# Minibinder mutations against a Pseudomonas HEPN domain protein

The target, a RiboL-PSP-HEPN domain-containing protein from Pseudomonas: MTGIEKDLADIRRLTKIALPESDSYLYRLGVAVYGFASVSSFMAEVICYMDPEQSRSDLEAKMGGPLAATFKQAVGKIENSQPQAFAAGELAGKLFTTLNDERSDIIHAYPITSPTHVQILHRRQYPAQTKKKGTPKGYEKPPKYFEVTNEFLDNFIARLAHVNDDLYRIRAILRPDI

The starting binder, 70 residues long: SEELAELFRMAADFANLERDSDDEDEAAEKLKKLMLGLVADSPNKEIKSMFESMSFEDYKELFREGLKVY

Backbone model:
Amino acid sequence: MTGIEKDLADIRRLTKIALPESDSYLYRLGVAVYGFASVSSFMAEVICYMDPEQSRSDLEAKMGGPLAATFKQAVGKIENSQPQAFAAGELAGKLFTTLNDERSDIIHAYPITSPTHVQILHRRQYPAQTKKKGTPKGYEKPPKYFEVTNEFLDNFIARLAHVNDDLYRIRAILRPDI
Amino acid sequence: SEELAELFRMAADFANLERDSDDEDEAAEKLKKLMLGLVADSPNKEIKSMFESMSFEDYKELFREGLKVY
Repeated sequence: MTGIEKDLADIRRLTKIALPESDSYLYRLGVAVYGFASVSSFMAEVICYMDPEQSRSDLEAKMGGPLAATFKQAVGKIENSQPQAFAAGELAGKLFTTLNDERSDIIHAYPITSPTHVQILHRRQYPAQTKKKGTPKGYEKPPKYFEVTNEFLDNFIARLAHVNDDLYRIRAILRPDI
Repeated sequence: SEELAELFRMAADFANLERDSDDEDEAAEKLKKLMLGLVADSPNKEIKSMFESMSFEDYKELFREGLKVY
């Protein structure tokens, strides 16, 4: 047994919680969660370059949605003075907002056994049962039914890297001294 | 070039964010606005000129190619 294989087996021995047999699937989940946190931290840094009135510590206390909203507002402040950074920021903000929703999907997914007897996370979100009759259209969320596959996670991680690259582009424009 | 590859990647990200648009012409106009914004102050005049000279049909094709990425 290799040193890596022993380490992974030791981790699995910490718990009797049912886990996927695939170590690479678990690794993808770890990278997705850590990667989102890393990009969020970098986004908070870049917000401070766009809007010096912001406090880094206050931004790091924000949840993904409030952070995304603050980023969008900060991007708006540079539209006239830094149009190239503004363009990158608009794209990065929209992409981060989508990824924050998908991060929520990953966290709220439940394990299922696939037809091939492999455990994976499955996102199922039902409309609220307590919605009143006559709720206006557009206030109802569409149901979510999808598997959190290796392919989904790889795509999520790749798009996290794209936001990270967009943030580097903005930083290079706003702070070429760094 | 690394800059051009990055710009095409950004175009593909935009196209996929607009995947569910009912109006391809509107999405292509937004893509054009994005790309011209990204290159507005670019020191690479060849890349800037390329995006400035692209026709609307070229931007529609760029949008369609971006959808093939994901």

The site lies on the target's helices. The binder's first helix meets Ala88, Leu91, Lys94, Leu95, His162, Asp166 and Arg169, while its second rests against Gln84, Ala87 and Ala88. Every structure and change in binding described here is computed, not measured. Each mutant is made from the best design so far and compared with it.

## Mutant 1

What does Glu26Lys do in the binder's second helix?

Result: Predicted affinity falls sharply. Glu26 has no steady contact with the target, yet the lysine mutant cannot be placed with confidence. Contacts do not explain this, though the charge reversal may disturb the binder itself.

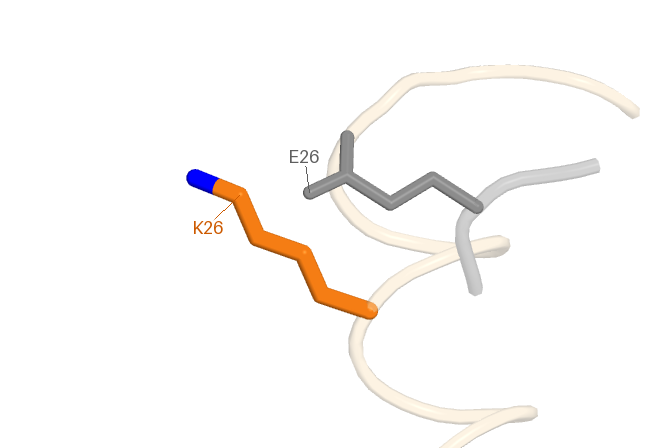
Glu26Lys overlaid on the earlier pose, with the old side chain gray and the new one orange; target residues, blue in close-ups, are too distant to appear. In every panel, a dashed line is a polar contact in that particular model; the text goes by what most predictions agree on, which may be fewer bonds.

## Mutant 2

How does Met10Leu, in the binder's first helix, affect binding?

Result: It is expected to reduce affinity greatly. Met10 packs against the target's Ala88, Leu91 and Arg169, whereas leucine yields no reliable pose. Both are hydrophobic, so methionine's flexible, unbranched shape may be what matters.

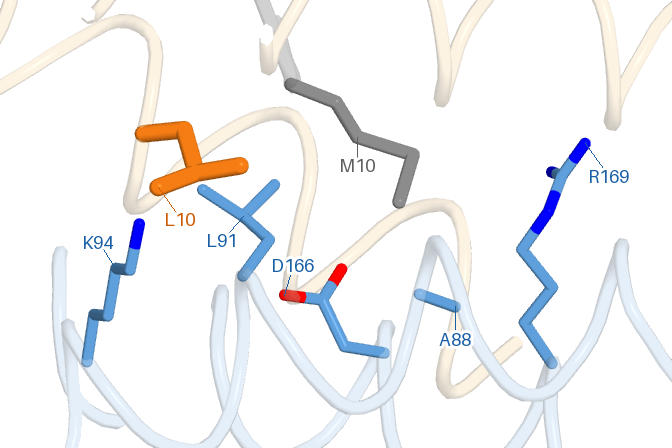
Met10Leu overlaid on the earlier pose, near target Ala88, Leu91 and Arg169.

## Mutant 3

What follows from Leu38His in the binder's second helix?

Result: Predicted affinity drops steeply. Leu38 lies against the target's Ala87 and Ala88 and makes a backbone hydrogen bond with Gln84. Histidine leaves the pose uncertain, perhaps because a flat ring fits this surface poorly.

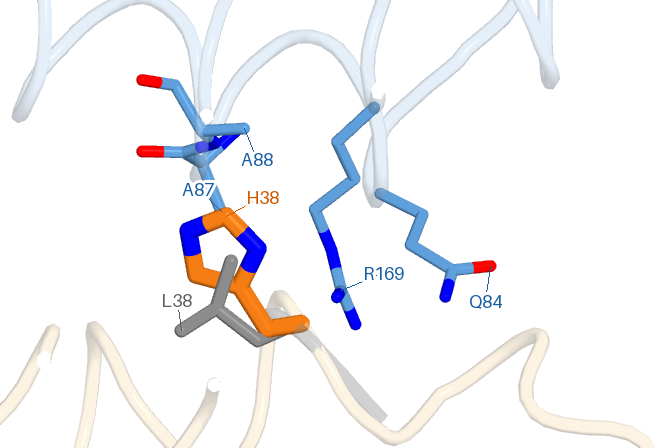
Leu38His overlaid on the earlier pose, beside target Gln84, Ala87 and Ala88.

## Mutant 4

What is the effect of Glu3Arg, early in the binder's first helix?

Result: A large loss of affinity is predicted. Glu3 forms a salt bridge with the target's Arg169, and the mutant has no dependable pose. Arginine probably replaces that attraction with repulsion.

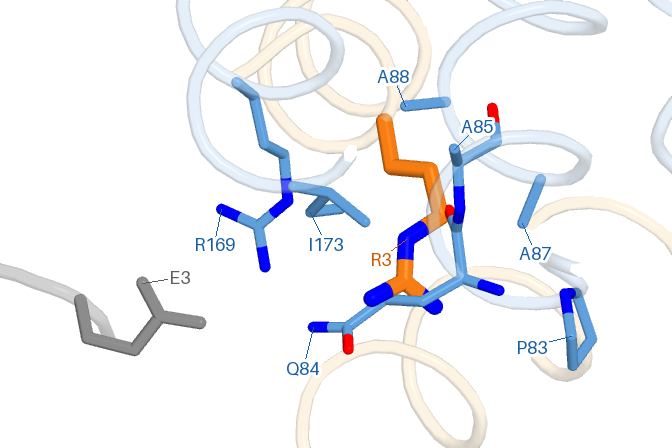
Glu3Arg overlaid on the earlier pose, with target Gln84, Arg169 and Ile173.

## Mutant 5

How does Tyr70Gln, at the binder's C-terminus, fare?

Result: Predicted affinity falls a long way. Tyrosine and glutamine both only graze the target's Asn155, and binder Leu38 even gains a backbone hydrogen bond with Arg169. These contacts do not account for the loss.

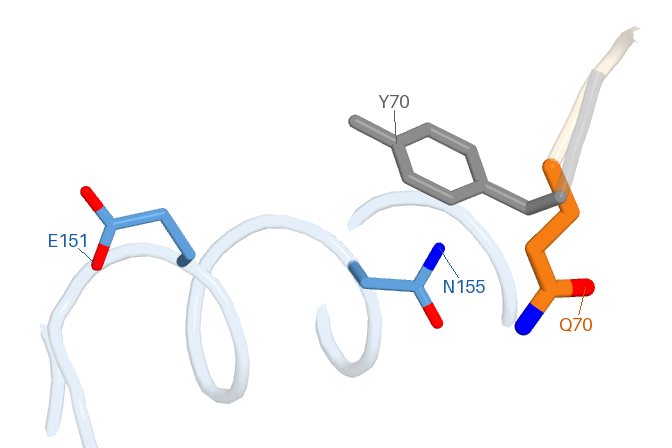
Tyr70Gln near target Glu151 and Asn155.

## Mutant 6

What happens with Met10Val in the binder's first helix?

Result: This mutation is expected to reduce affinity sharply. Methionine's packing on target Ala88, Leu91 and Arg169 gives way to an uncertain pose. Valine, branched like leucine and shorter still, probably cannot span those residues.

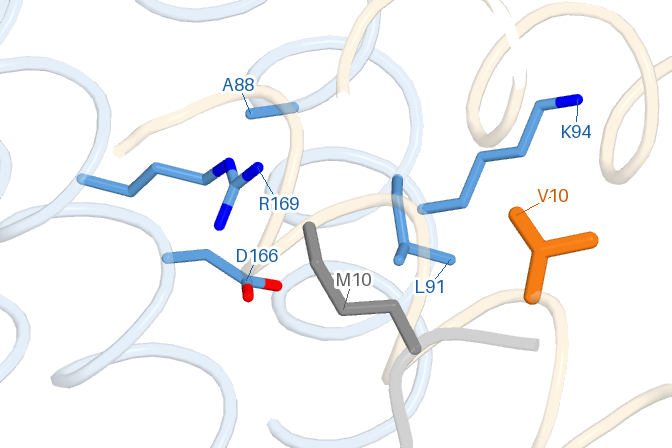
Met10Val overlaid on the earlier pose, facing target Ala88, Leu91 and Arg169.

## Mutant 7

What does Ala40Val change in the binder's second helix?

Result: Predicted affinity rises, and this mutant becomes the best design so far. Alanine has no stable contact with the target, but valine packs against Pro83. Its extra methyl groups plausibly extend the hydrophobic interface to the proline ring.

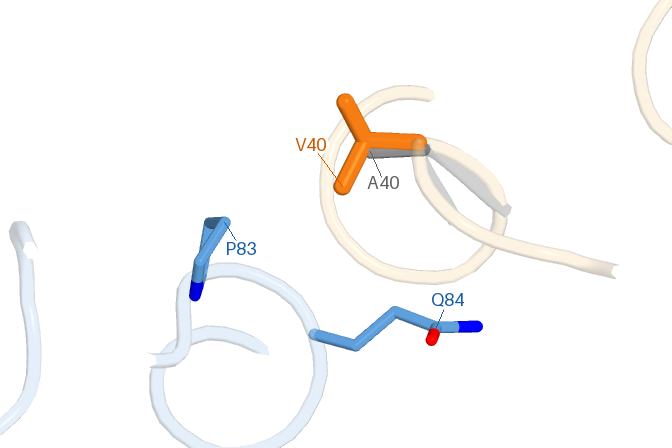
Ala40Val beside target Pro83 and Gln84.

## Mutant 8

How does the binder respond to Phe8Tyr in its first helix?

Result: Predicted affinity is much lower than with Ala40Val alone. Phe8 makes no lasting target contact, yet tyrosine leaves the complex poorly defined. The added hydroxyl might upset the binder's own packing, but the contacts offer no explanation.

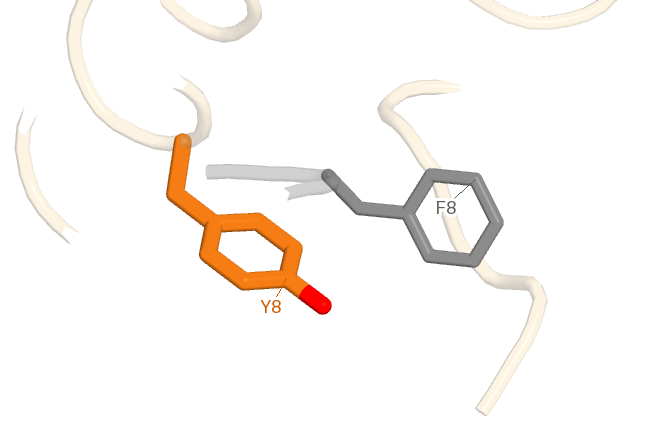
Phe8Tyr overlaid on the earlier pose, with no target residue close enough to draw.

## Mutant 9

What comes of Met10Trp in the binder's first helix?

Result: Affinity is expected to fall heavily. No trustworthy pose emerges, and the rigid indole may be too bulky for methionine's place among target Ala88, Leu91 and Arg169. With leucine and valine, this suggests that hydrophobicity alone is insufficient here.

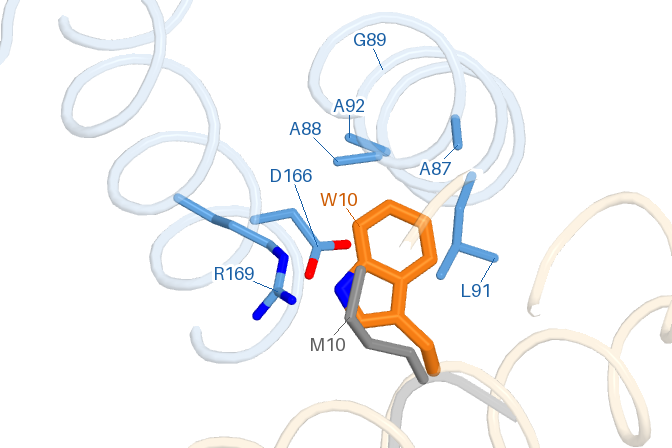
Met10Trp overlaid on the earlier pose, among target Ala88, Leu91, Ala92 and Arg169.

## Mutant 10

What does Phe56Asn do in the binder's fourth helix?

Result: It is expected to enhance affinity, so it joins Ala40Val in the best design so far. Neither side chain touches the target steadily, leaving the gain unexplained by contacts. A small polar residue may suit this part of the binder's fold.

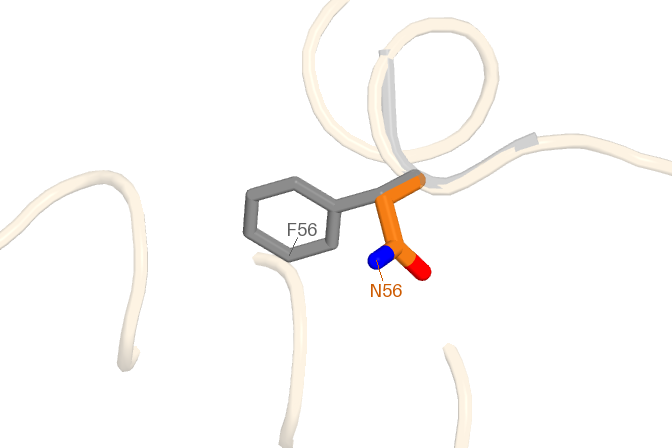
Phe56Asn, with no target residue close enough to draw.

## Mutant 11

How does Leu38Phe, in the binder's second helix, alter binding?

Result: Predicted affinity falls markedly. Phenylalanine keeps leucine's contacts with target Gln84, Ala87 and Ala88 and also reaches Leu91. However, binder Glu3 loses its salt bridge with Arg169, Met10 leaves Ala88, and Asp41 stops packing on Gln84. Like histidine, this ring seems a poor fit, here apparently displacing its neighbors.

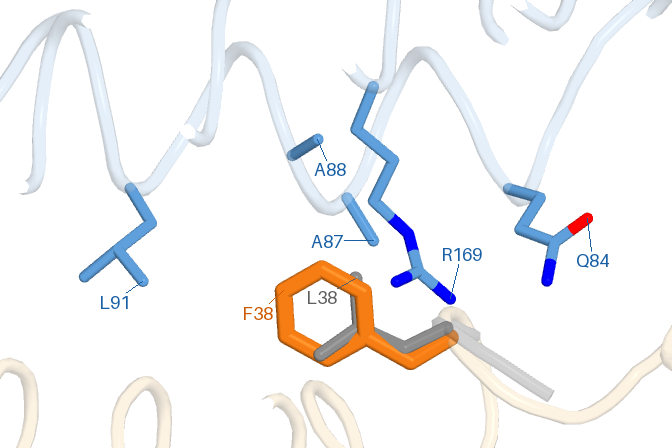
Leu38Phe against target Gln84, Ala87, Ala88 and Leu91.

## Mutant 12

What is the consequence of Leu7His in the binder's first helix?

Result: The mutation is expected to reduce affinity substantially. Leu7 only brushes the target's Arg169, and histidine gives no convincing pose. So light a contact explains little; the polar ring may instead disrupt packing within the binder.

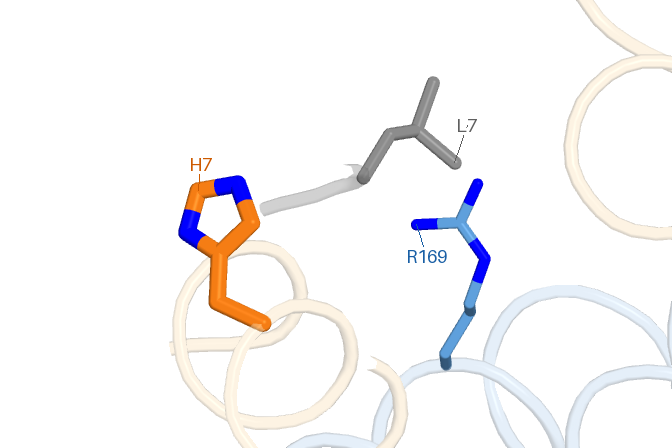
Leu7His overlaid on the earlier pose, near target Arg169.

## Mutant 13

Where does Leu34Met, in the binder's second helix, leave binding?

Result: Predicted affinity is about the same, and Leu34 stays. Leucine packs on the target's Ala87, while methionine packs on Leu91 instead. One hydrophobic contact appears to compensate for the other.

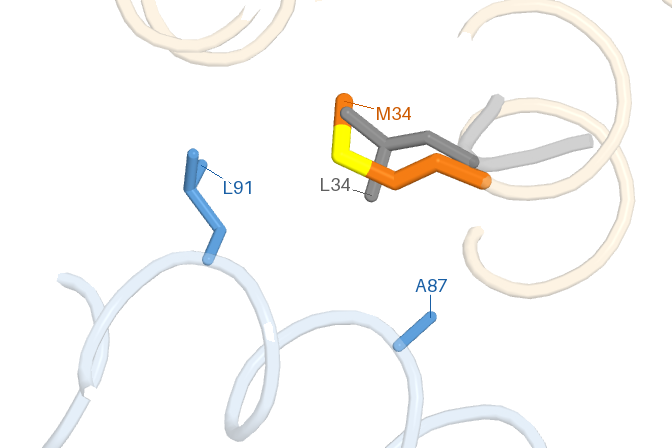
Leu34Met beside target Ala87 and Leu91.

## Mutant 14

What follows from Glu6Ile in the binder's first helix?

Result: Little change in affinity is expected, and Glu6 is kept. Its salt bridge with the target's Arg169 becomes a glancing contact, and binder Tyr70 loses the packing it has by now on His162. The bridge seems dispensable, possibly because Glu3 also pairs with Arg169.

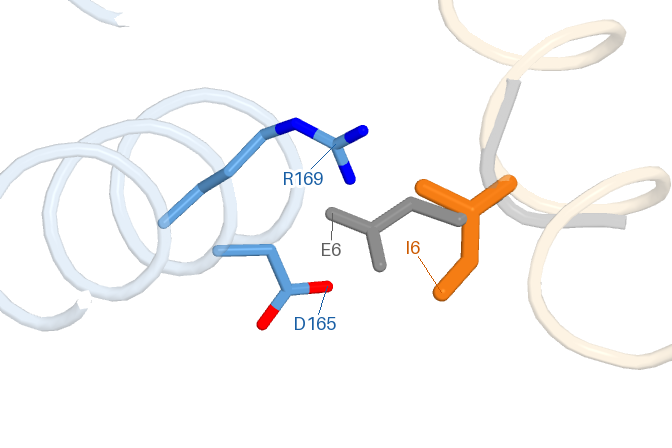
Glu6Ile near target Asp165 and Arg169.

## Mutant 15

How does Asp41Asn, in the loop after the binder's second helix, fare?

Result: Predicted affinity holds steady, so Asp41 remains. Both similarly shaped side chains pack against the target's Gln84, which suggests that this contact needs no negative charge.

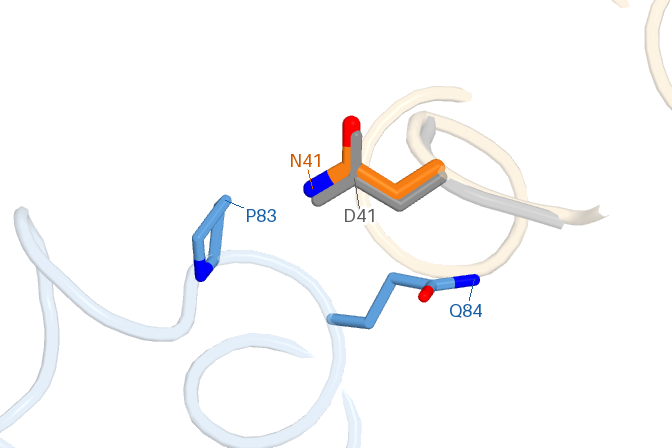
Asp41Asn beside target Pro83 and Gln84.

## Mutant 16

What happens with Leu34Phe in the binder's second helix?

Result: Predicted affinity drops sharply. Leucine rests on the target's Ala87, but the phenylalanine mutant cannot be positioned reliably. Since methionine is tolerated, the ring's bulk and rigidity are the likely obstacles.

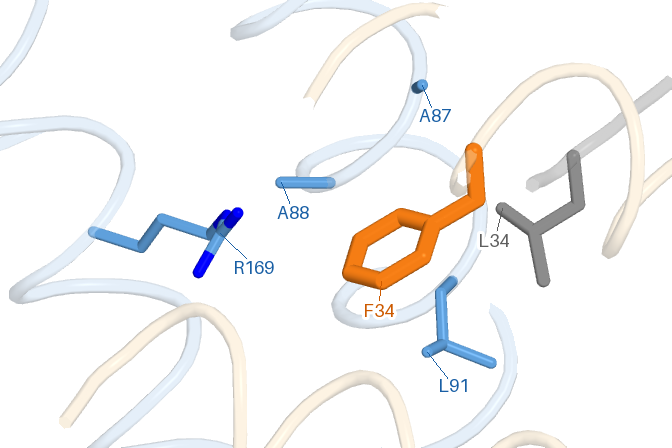
Leu34Phe overlaid on the earlier pose, near target Ala87, Ala88 and Leu91.

## Mutant 17

What does Asp13Glu do in the binder's first helix?

Result: It is expected to reduce affinity greatly. Asp13 packs against the target's Leu95 and His162 and forms a hydrogen bond with the histidine. Glutamate keeps the charge but leaves the pose in doubt, perhaps because its extra methylene misplaces the carboxylate.

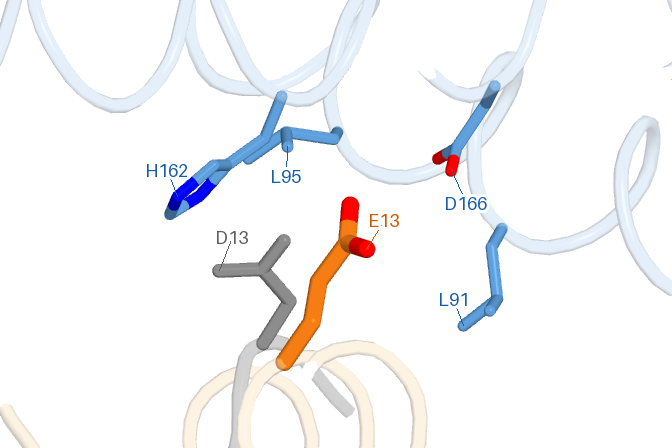
Asp13Glu overlaid on the earlier pose, with target Leu91, Leu95 and His162.

## Mutant 18

How does Arg9Tyr, in the binder's first helix, affect binding?

Result: Predicted affinity falls steeply. Arg9 lies against the target's His162 and forms a salt bridge with Asp166, while the mutant has no well-defined pose. Tyrosine's lack of positive charge is a likely cause.

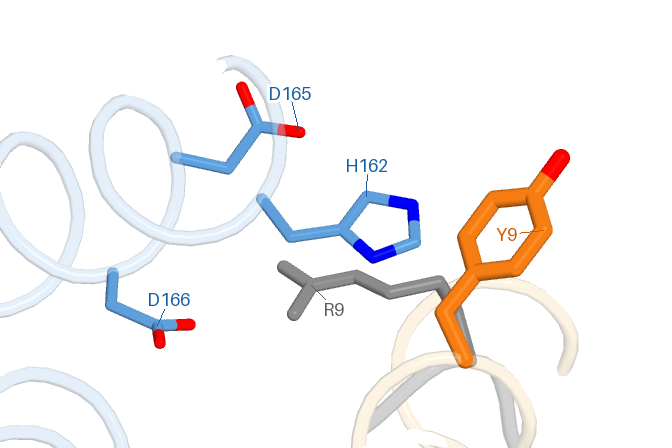
Arg9Tyr overlaid on the earlier pose, near target His162, Asp165 and Asp166.

## The final design

The best design overall is Ala40Val/Phe56Asn: SEELAELFRMAADFANLERDSDDEDEAAEKLKKLMLGLVVDSPNKEIKSMFESMSNEDYKELFREGLKVY

Its predicted affinity is far higher than the starting binder's, and its interface is modelled with confidence. The original core contacts remain. In addition, binder Val40 packs on Pro83, Asp41 packs on Gln84, and Tyr70 both packs against and hydrogen bonds with His162.

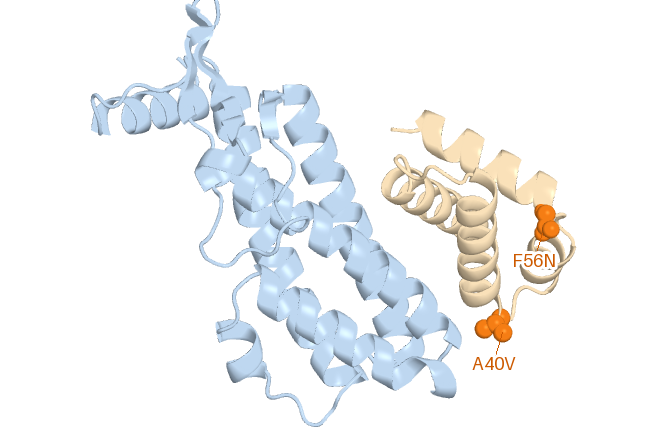
The final complex, with the target pale blue, the binder pale orange and the Ala40Val/Phe56Asn side chains as orange spheres.

## What this target wants from a binder

The predictions favor well-fitted, nonaromatic hydrophobic side chains over the target's Pro83, Ala87, Ala88 and Leu91. On the binder, that means methionine at 10, leucine or methionine at 34, leucine at 38 and valine at 40. Leu17 packs on the target's Lys94 and Leu95 but is untested.

Alongside this patch, they favor binder Glu3 opposite Arg169, Arg9 opposite Asp166 and the short Asp13 against His162. Binder position 6 also accepts isoleucine, and 41 accepts asparagine. Asparagine is preferred to phenylalanine at 56, for reasons the contacts do not reveal.

The predictions argue against rings at binder positions 10, 34 and 38, branched side chains at 10, a positive charge at 3, a longer acid at 13 and tyrosine at 9. They also favor keeping Leu7, Phe8, Glu26 and Tyr70, where mutations made with little or no direct target contact still bring large predicted losses.